Substitutions in a nanobody modelled against a bacterial DNA methyltransferase

The target is a bacterial site-specific DNA-methyltransferase (adenine-specific), possibly just one domain of it.

Target sequence: MKQQELTAKNLKSALWETLNEVRSGKMEPGQADSVASQAREILRTTNTQLRVAQQSKRPVAVDVINFAEK

Starting nanobody, numbered sequentially along the chain: QVQLQESGGGLVAAGGSLRLSCAASGNTSGLDIMGWYRQAPGKERELVASILYIGLTTYADSVKGRFTISRDNAKNTVYLAMASLKPEDTAVYYCAAGKFPGNLAGVRTPSGYDYWGQGTQVTVSS

In silico complex, binder last:
């Protein structure tokens, strides 16, 4: 099992893998709901940080840039 | 209401390997993130590695390529496989867990974690 950094690209890949596991019966729907909830929290956090940076006229945090661009 | 119990620490020669385990018990729903921190005498507690429920990981630069974090979501257990150990890795290793922090930097920050274990000593002899 390959360990992947927290980036938007890897998040999409992990979500795709989760979808396939649910469809094939390899993952319980409750586990898939937990994955989806986590993905939602990551994206919500990222959006909140972007909005705060824009409204406060501060640079976007390096962690957010890395998440979005790597 | 969540308890974390570390195991697997000890004394090992440089170049050796150890595998740490941390089992979560209690109300374990919502453990979005689990990870390992370490603290050497006179130093601040620092991130070693963390892993999200979805499986995405973060490593400290100093351990990349030598340490591997993994988790078993069904067992609410996180593991740290440590290889090519160096005397500089000597520290108390703490398991940490919690909900996803309110910003991405929180993954690397002790305050981003809700629950902590009591720690397990890892000593690497030269």
């Amino acid at each position: 099992m390959k360990q992947q950094e927290l980036t938007a690209k890897n998040l999409k890949s992990a979500l795709w893998e989760t979808l396939n596991e649910v469809r094939s019966g390899k993952m319980e729907p409750g586990q898939a709901d937990s994955v989806a909830s986590q993905a939602r929290e990551i994206l919500r956090t990222t959006n909140t940080q972007l909005r705060v940076a824009q409204q406060s006229k501060r640079p976007v945090a390096v962690d957010v840039i890395n998440f979005a661009e790597k | 209401q969540v308890q974390l119990q570390e195991s697997g620490g000890g004394l090992v020669a440089a170049g050796g390997s150890l595998r740490l385990s941390c089992a979560a018990s209690g109300n374990t729903s919502g453990l979005d993130i689990m990870g390992w921190y370490r603290q050497a005498p006179g130093k601040e507690r620092e991130l070693v590695a963390s892993i999200l429920y979805i499986g995405l990981t973060t490593y400290a630069d100093s351990v990349k390529g030598r340490f591997t974090i993994s988790r078993d979501n069904a067992k609410n257990t996180v593991y740290l496989a440590m290889a090519s150990l160096k005397p500089e890795d000597t520290a108390v290793y703490y398991c940490a867990a919690g909900k996803f922090p309110g910003n991405l930097a929180g993954v690397r920050t002790p305050s981003g974690y809700d629950y902590w274990g009591q720690g397990t000593q890892v000593t690497v002899s030269s």

All structures here are predictions, and every binding outcome is computed from them rather than measured.

Variant 1 carries I54E in CDR2 and is a far poorer predicted binder than the starting design. The isoleucine lies against target A14, L15, V35 and Q38, with a backbone hydrogen bond to Q38. With glutamate, no reliable complex is modelled. In this background, placing a charge against a largely nonpolar helical surface may be too costly.

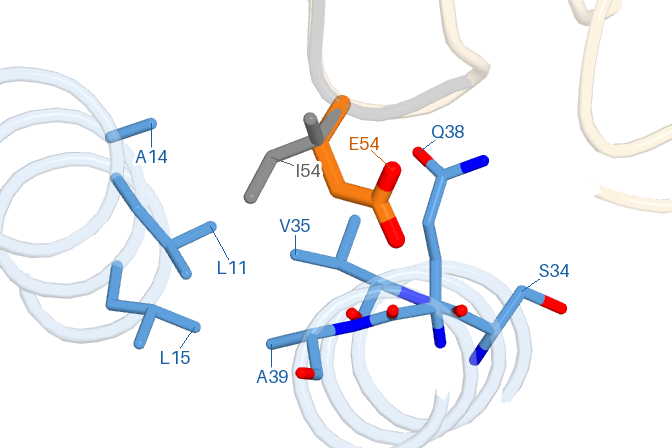
I54E laid onto the earlier pose near target A14, L15, V35 and Q38, with the old side chain gray, the new one orange and target residues blue. Here and below, any dashes link polar atoms that lie close in one sampled model; the text counts only contacts that most of the models share.

Variant 2 makes the CDR3 substitution P101V, and predicted affinity falls. Proline only grazes target T45, and valine just brushes E41 and T45. The losses are next door: binder F100 comes away from target E41 and T45, and binder N103 from Q49. Removing the proline ring probably changes how the loop presents these neighbors.

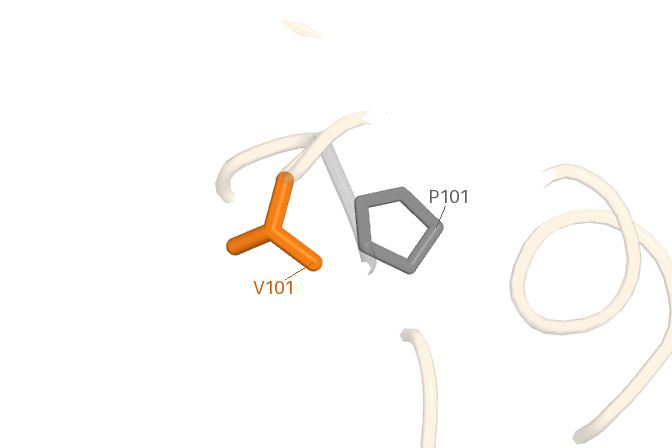
P101V, with no target residue close enough to be drawn.

Variant 3 combines L52R and L56F in CDR2 with L104Q in CDR3, and it underperforms badly in silico. In the starting design, L52 rests on target L6 and Q38, L56 on Q4, L6, N10 and L11, and L104 on D63, V64 and F67. The variant has no dependable placement. Each leucine had nonpolar partners, but the separate costs of adding charge, bulk and polarity cannot be told apart.

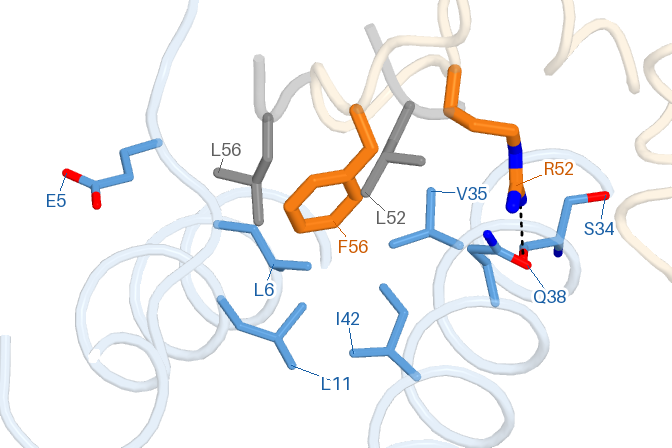
L56F and L52R near target L6, L11, V35 and Q38.

Variant 4 groups Y53F, I54F and L56I in CDR2, a set computed to be strongly unfavorable. Binder Y53 lies against target S34 and V35 and hydrogen-bonds to Q38 through the backbone, beside the nonpolar contacts of binder I54 and L56. The modelled pose is now uncertain. All the replacements are hydrophobic, which suggests that shape or the tyrosine hydroxyl also matters.

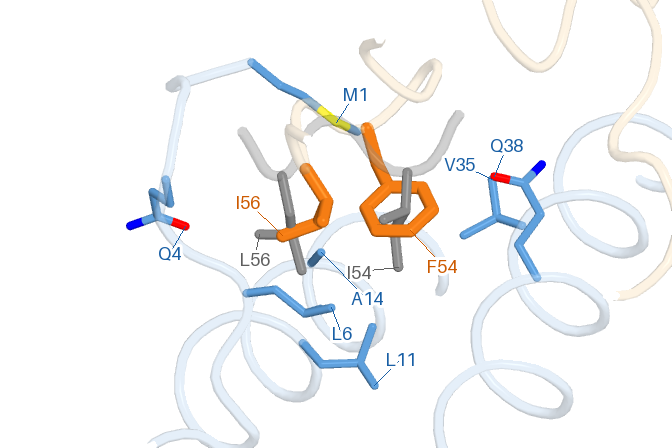
I54F and L56I near target L6, L11, A14, V35 and Q38.

Variant 5 introduces I51P at the start of CDR2, and predicted affinity drops sharply. The isoleucine has no consistent target contact, yet the variant finds no convincing pose. The effect may be indirect, since proline lacks a backbone NH and could distort the strand that supports the loop.

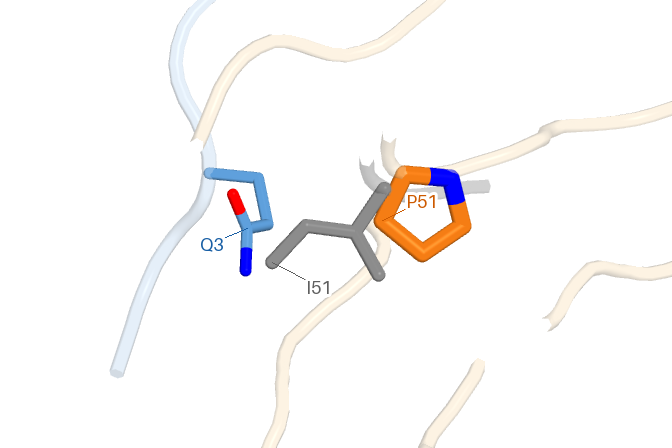
I51P near target Q3.

Variant 6, with L56I in CDR2 and G102R and N103M in CDR3, is a much poorer predicted binder. Binder L56 normally sits among target Q4, L6, N10 and L11, while G102 skims T45 and N103 leans on Q49. No trustworthy complex emerges. Altered branching at 56 or crowding in CDR3 could be responsible.

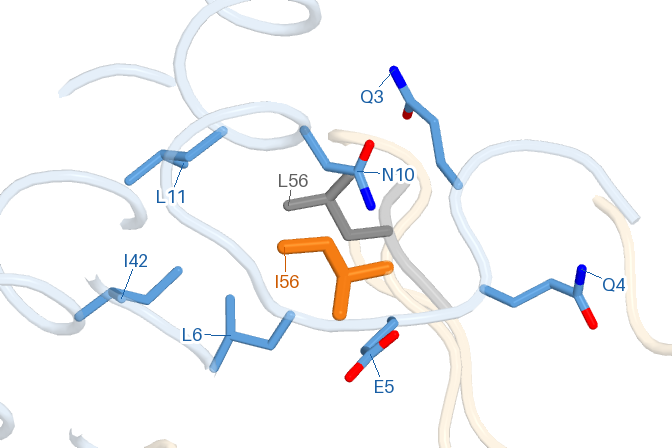
L56I near target Q4, L6, N10 and L11.

In variant 7, the CDR3 substitution N103G is computed to be unfavorable. Asparagine's contact with target Q49 gives way to glancing contacts with E41, I42 and T45. Binder D32 and P101 settle against target Q38, but the backbone hydrogen bonds from binder D32 and Y53 to that residue disappear. Framework K64 also nears target K70, a like charge. Glycine may loosen the loop enough to shift the whole interface.

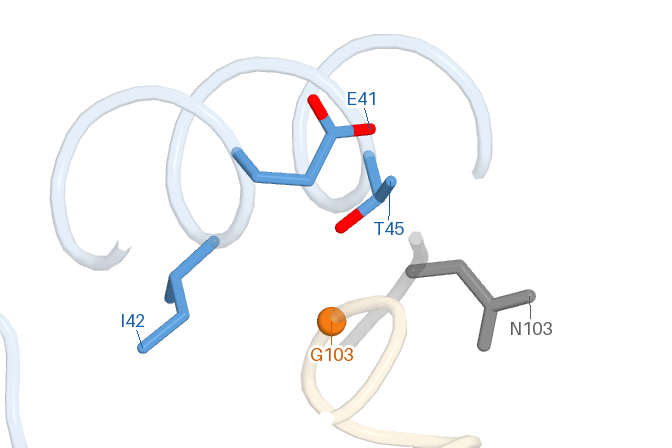
N103G near target E41, I42 and T45, with the old binder laid onto the new pose.

Variant 8 places L56P in CDR2 and underperforms by a wide margin in silico. The leucine's fit against target Q4, L6, N10 and L11 is replaced by an unresolved pose. Proline has less reach and might also disturb the adjacent backbone pairing between binder T57 and target Q4.

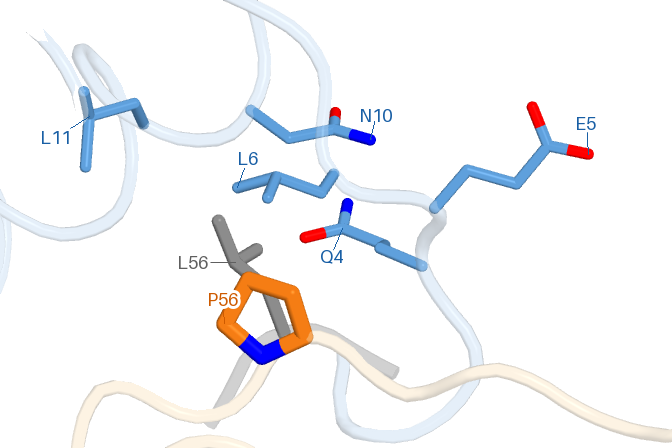
L56P near target Q4, L6, N10 and L11.

Variant 9 spreads I33R, I54P and L104K across the three CDRs, and predicted affinity falls steeply. Binder I33 hardly reaches target Q38, whereas I54 covers A14, L15 and V35, and L104 covers V64 and F67. The model cannot place the variant reliably. Both nonpolar patches lose their partners at once, so no single substitution can be blamed.

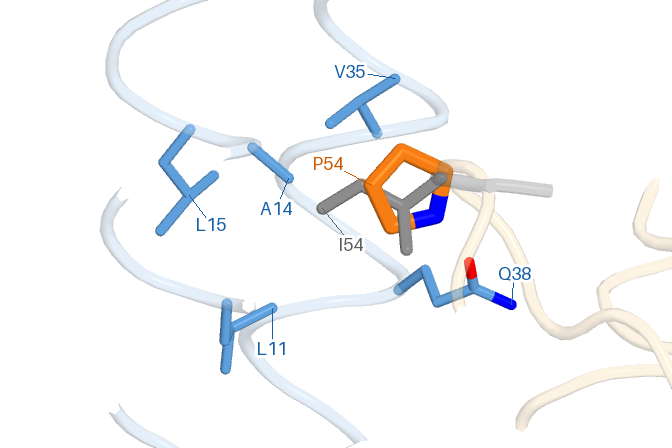
I54P laid onto the earlier pose near target A14, L15, V35 and Q38.

Variant 10 takes L52R alone, which is computed to be highly unfavorable. Leucine contacts target L6 and Q38, while arginine yields no credible complex. A long, charged side chain probably fits poorly beside target L6. This substitution could by itself account for the outcome of variant 3.

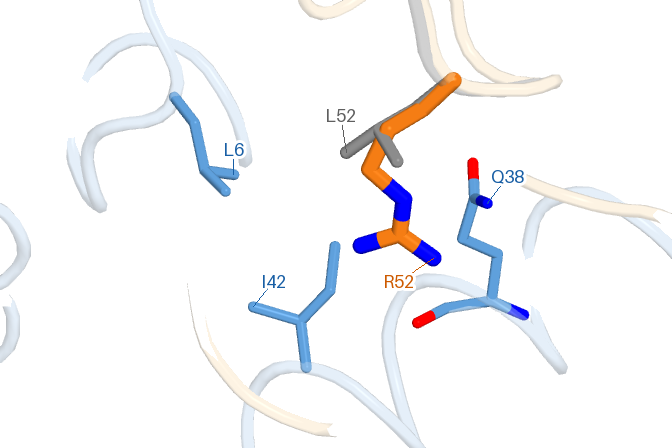
L52R laid onto the earlier pose near target L6, Q38 and I42.

Variant 11, D32S in CDR1, is a poorer predicted binder. Aspartate makes a backbone hydrogen bond to target Q38, whereas serine merely rests against it. Binder I54 also loses target A14 and L15, and binder F100 loses T45. The small serine seems to hold the loops less well against the helices.

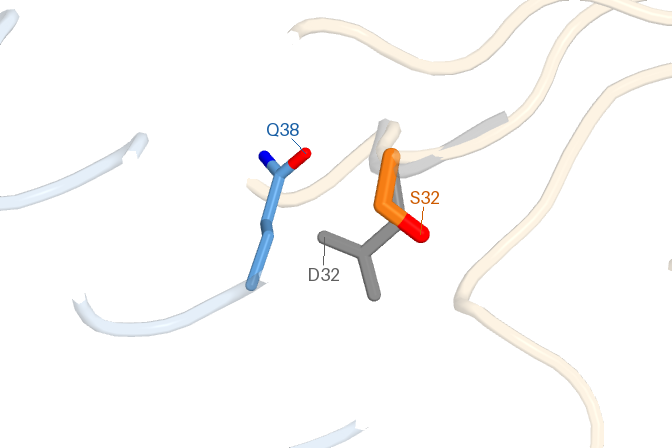
D32S near target Q38.

Variant 12 makes A105R in CDR3, and predicted affinity declines. Alanine and arginine alike make only marginal contact with target D63, and no salt bridge forms despite the opposite charges. The contacts do not explain the decline.

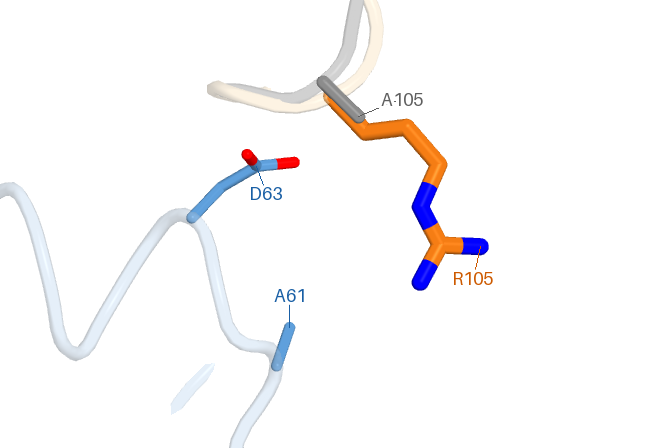
A105R near target A61 and D63.

Variant 13 has F100M in CDR3 and underperforms in silico. The phenylalanine ring spans target L6, E41, I42 and T45, but methionine keeps only I42. A flexible, narrow chain apparently cannot cover the same surface as a flat ring. The starting design is still the running best.

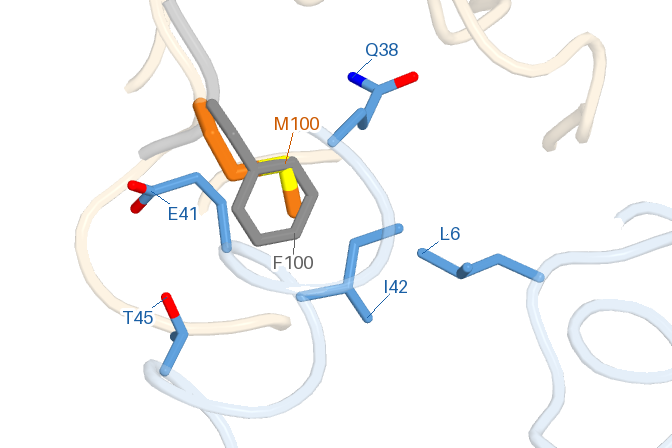
F100M near target L6, E41, I42 and T45.

Variant 14 introduces D32N in CDR1 and is a better predicted binder. In place of aspartate's backbone hydrogen bond to target Q38, asparagine hydrogen-bonds to S34 and lies against Q38. Binder Y53 trades target S34 and its bond to Q38 for Q31, binder L52 leaves Q38, and binder F100 gains S37 and Q38. The neutral amide keeps aspartate's size and can donate as well as accept hydrogen bonds, which may suit this polar helix face. D32N is carried forward in the running best.

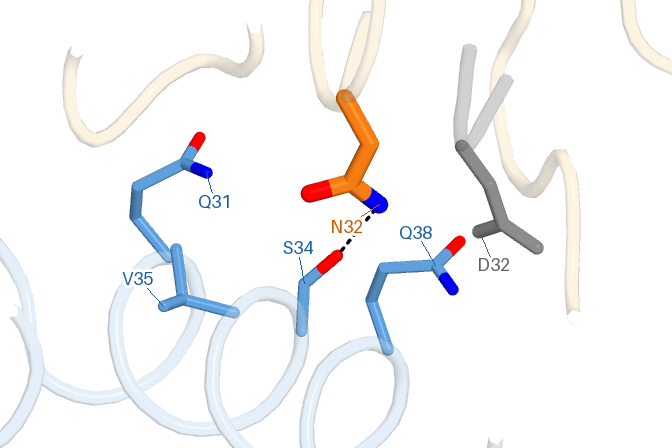
D32N near target Q31, S34, V35 and Q38.

Variant 15 adds L52K, I54T and L56K in CDR2, a combination computed to be very unfavorable. In the running best, L52 touches target L6, I54 touches A14 and V35, and L56 reaches Q4, L6, N10, L11 and A14. The variant has no well-defined pose. Together, the lysines and the threonine probably strip too much nonpolar surface from the loop.

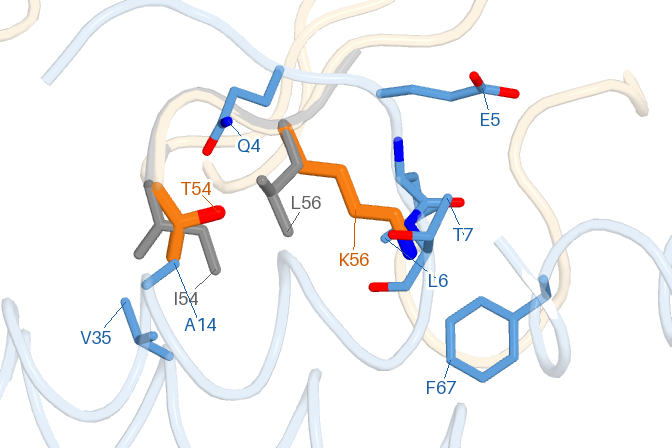
L56K and I54T laid onto the earlier pose near target Q4, L6, A14 and V35.

With T57Y in CDR2, variant 16 outperforms the running best in silico. Threonine pairs backbone to backbone with target Q4 and L6 and makes a further hydrogen bond to the Q4 backbone. Tyrosine gives up that extra bond, keeps the pairing and lies along Q3, Q4 and E5. Framework R71 gains a backbone hydrogen bond to target Q3. The ring plausibly adds a broad surface against the target's extended N-terminal segment. The running best now holds D32N and T57Y.

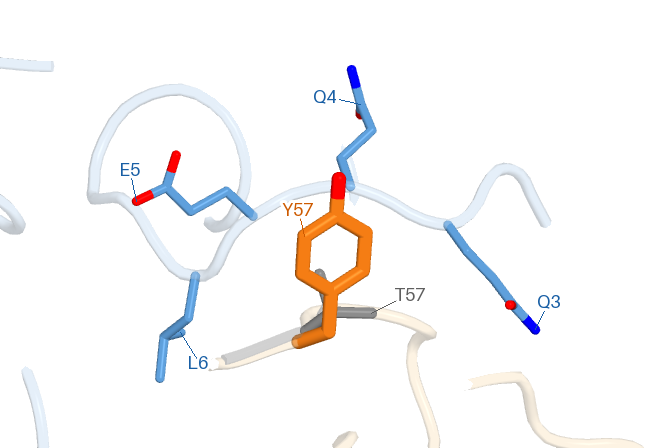
T57Y near target Q3, Q4, E5 and L6.

Variant 17 joins I54E in CDR2 with P101V and N103S in CDR3, and predicted affinity rises. Glutamate keeps the isoleucine's contacts with target A14 and V35 but not M1. Valine stays against target Q38 and adds a backbone hydrogen bond to it, while serine, like the asparagine before it, rests on T45. Binder G102 switches its backbone hydrogen bond from target Q38 to T45, binder N32 gains a hydrogen bond to Q31, and binder V107 leaves L6.

I54E and P101V were each computed to be unfavorable alone in the starting design, so their effects evidently depend on context. Position 54 no longer contacts target L15, which might make a charge easier to accommodate, and valine has a backbone NH that proline lacks. No substitution can be credited individually, and all three join the running best.

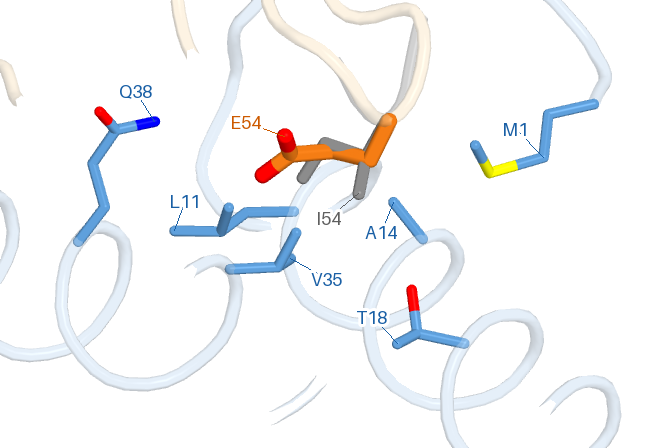
I54E near target M1, A14, V35 and Q38.

Variant 18 tries N32F in CDR1 and is a far poorer predicted binder than the running best. Asparagine hydrogen-bonds to target Q31 and S34, while phenylalanine can do neither and sits against Q38 and I42. Binder Y53 gains a hydrogen bond to target Q31 and binder L104 reaches T46, but Y53 loses target M27, binder L56 loses A14 and binder F100 loses S37. The added bulk appears a poor exchange for the amide's polar contacts.

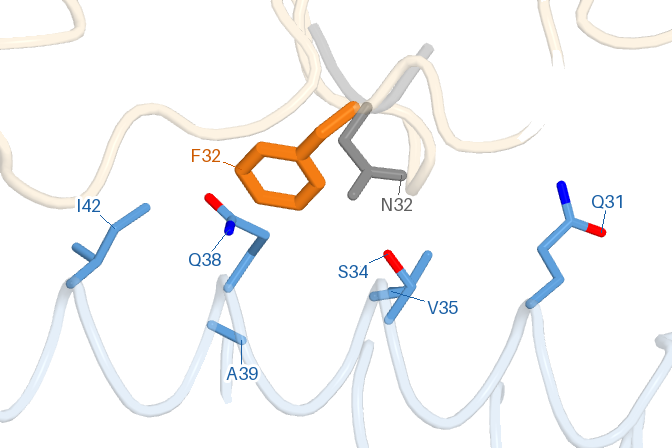
N32F near target Q31, S34, Q38 and I42.

Variant 19 makes L56I alone in CDR2, and predicted affinity falls markedly. Isoleucine retains target Q4, L6, N10 and A14 but misses L11. Binder L52 also loses target L6, and new contacts from binder V107 to L6 and from binder N32 to Q38 do not compensate. Branching closer to the backbone probably spoils the fit, and may have contributed in variants 4 and 6.

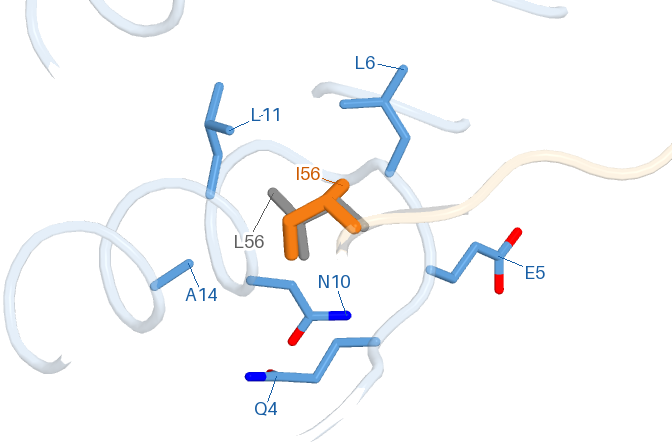
L56I near target Q4, L6, N10, L11 and A14.

The overall best is variant 17, carrying D32N, I54E, T57Y, P101V and N103S. It is a far better predicted binder than the starting design, and its interface is modelled with confidence.

Final sequence: QVQLQESGGGLVAAGGSLRLSCAASGNTSGLNIMGWYRQAPGKERELVASILYEGLYTYADSVKGRFTISRDNAKNTVYLAMASLKPEDTAVYYCAAGKFVGSLAGVRTPSGYDYWGQGTQVTVSS

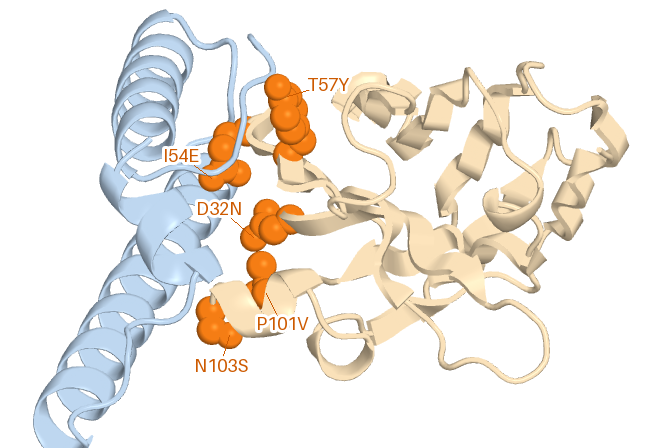
The final complex, with the target pale blue, the binder pale orange and the side chains that differ from the start as orange spheres.

For this target, the predictions favor a CDR2 that pairs its backbone, through binder G55 and Y57, with target Q4 and L6, and lays an aromatic ring at 57 along Q3 to E5. They favor leucine at 52 against target L6 and leucine at 56 reaching L11, where even isoleucine is modelled as costly. Binder Y53 and position 54 cover target V35, with glutamate at 54 acceptable only in the later combination.

Along the target helix that runs through Q31 and T45, the predictions favor a small neutral amide at binder 32 for hydrogen bonds to Q31 and S34, and phenylalanine at 100 against S37, Q38 and E41. Binder V101 and G102 supply backbone hydrogen bonds to target Q38 and T45, with S103 alongside. Binder L104 meets nonpolar target I42, V64 and F67, although it was never changed alone.

The predictions argue against proline at binder 51 or 56, arginine at 52 or 105, serine or phenylalanine at 32, methionine at 100, glycine at 103, and making several of CDR2's nonpolar residues polar at once. They also show that a substitution computed to be unfavorable alone can belong to a favorable combination once its surroundings change.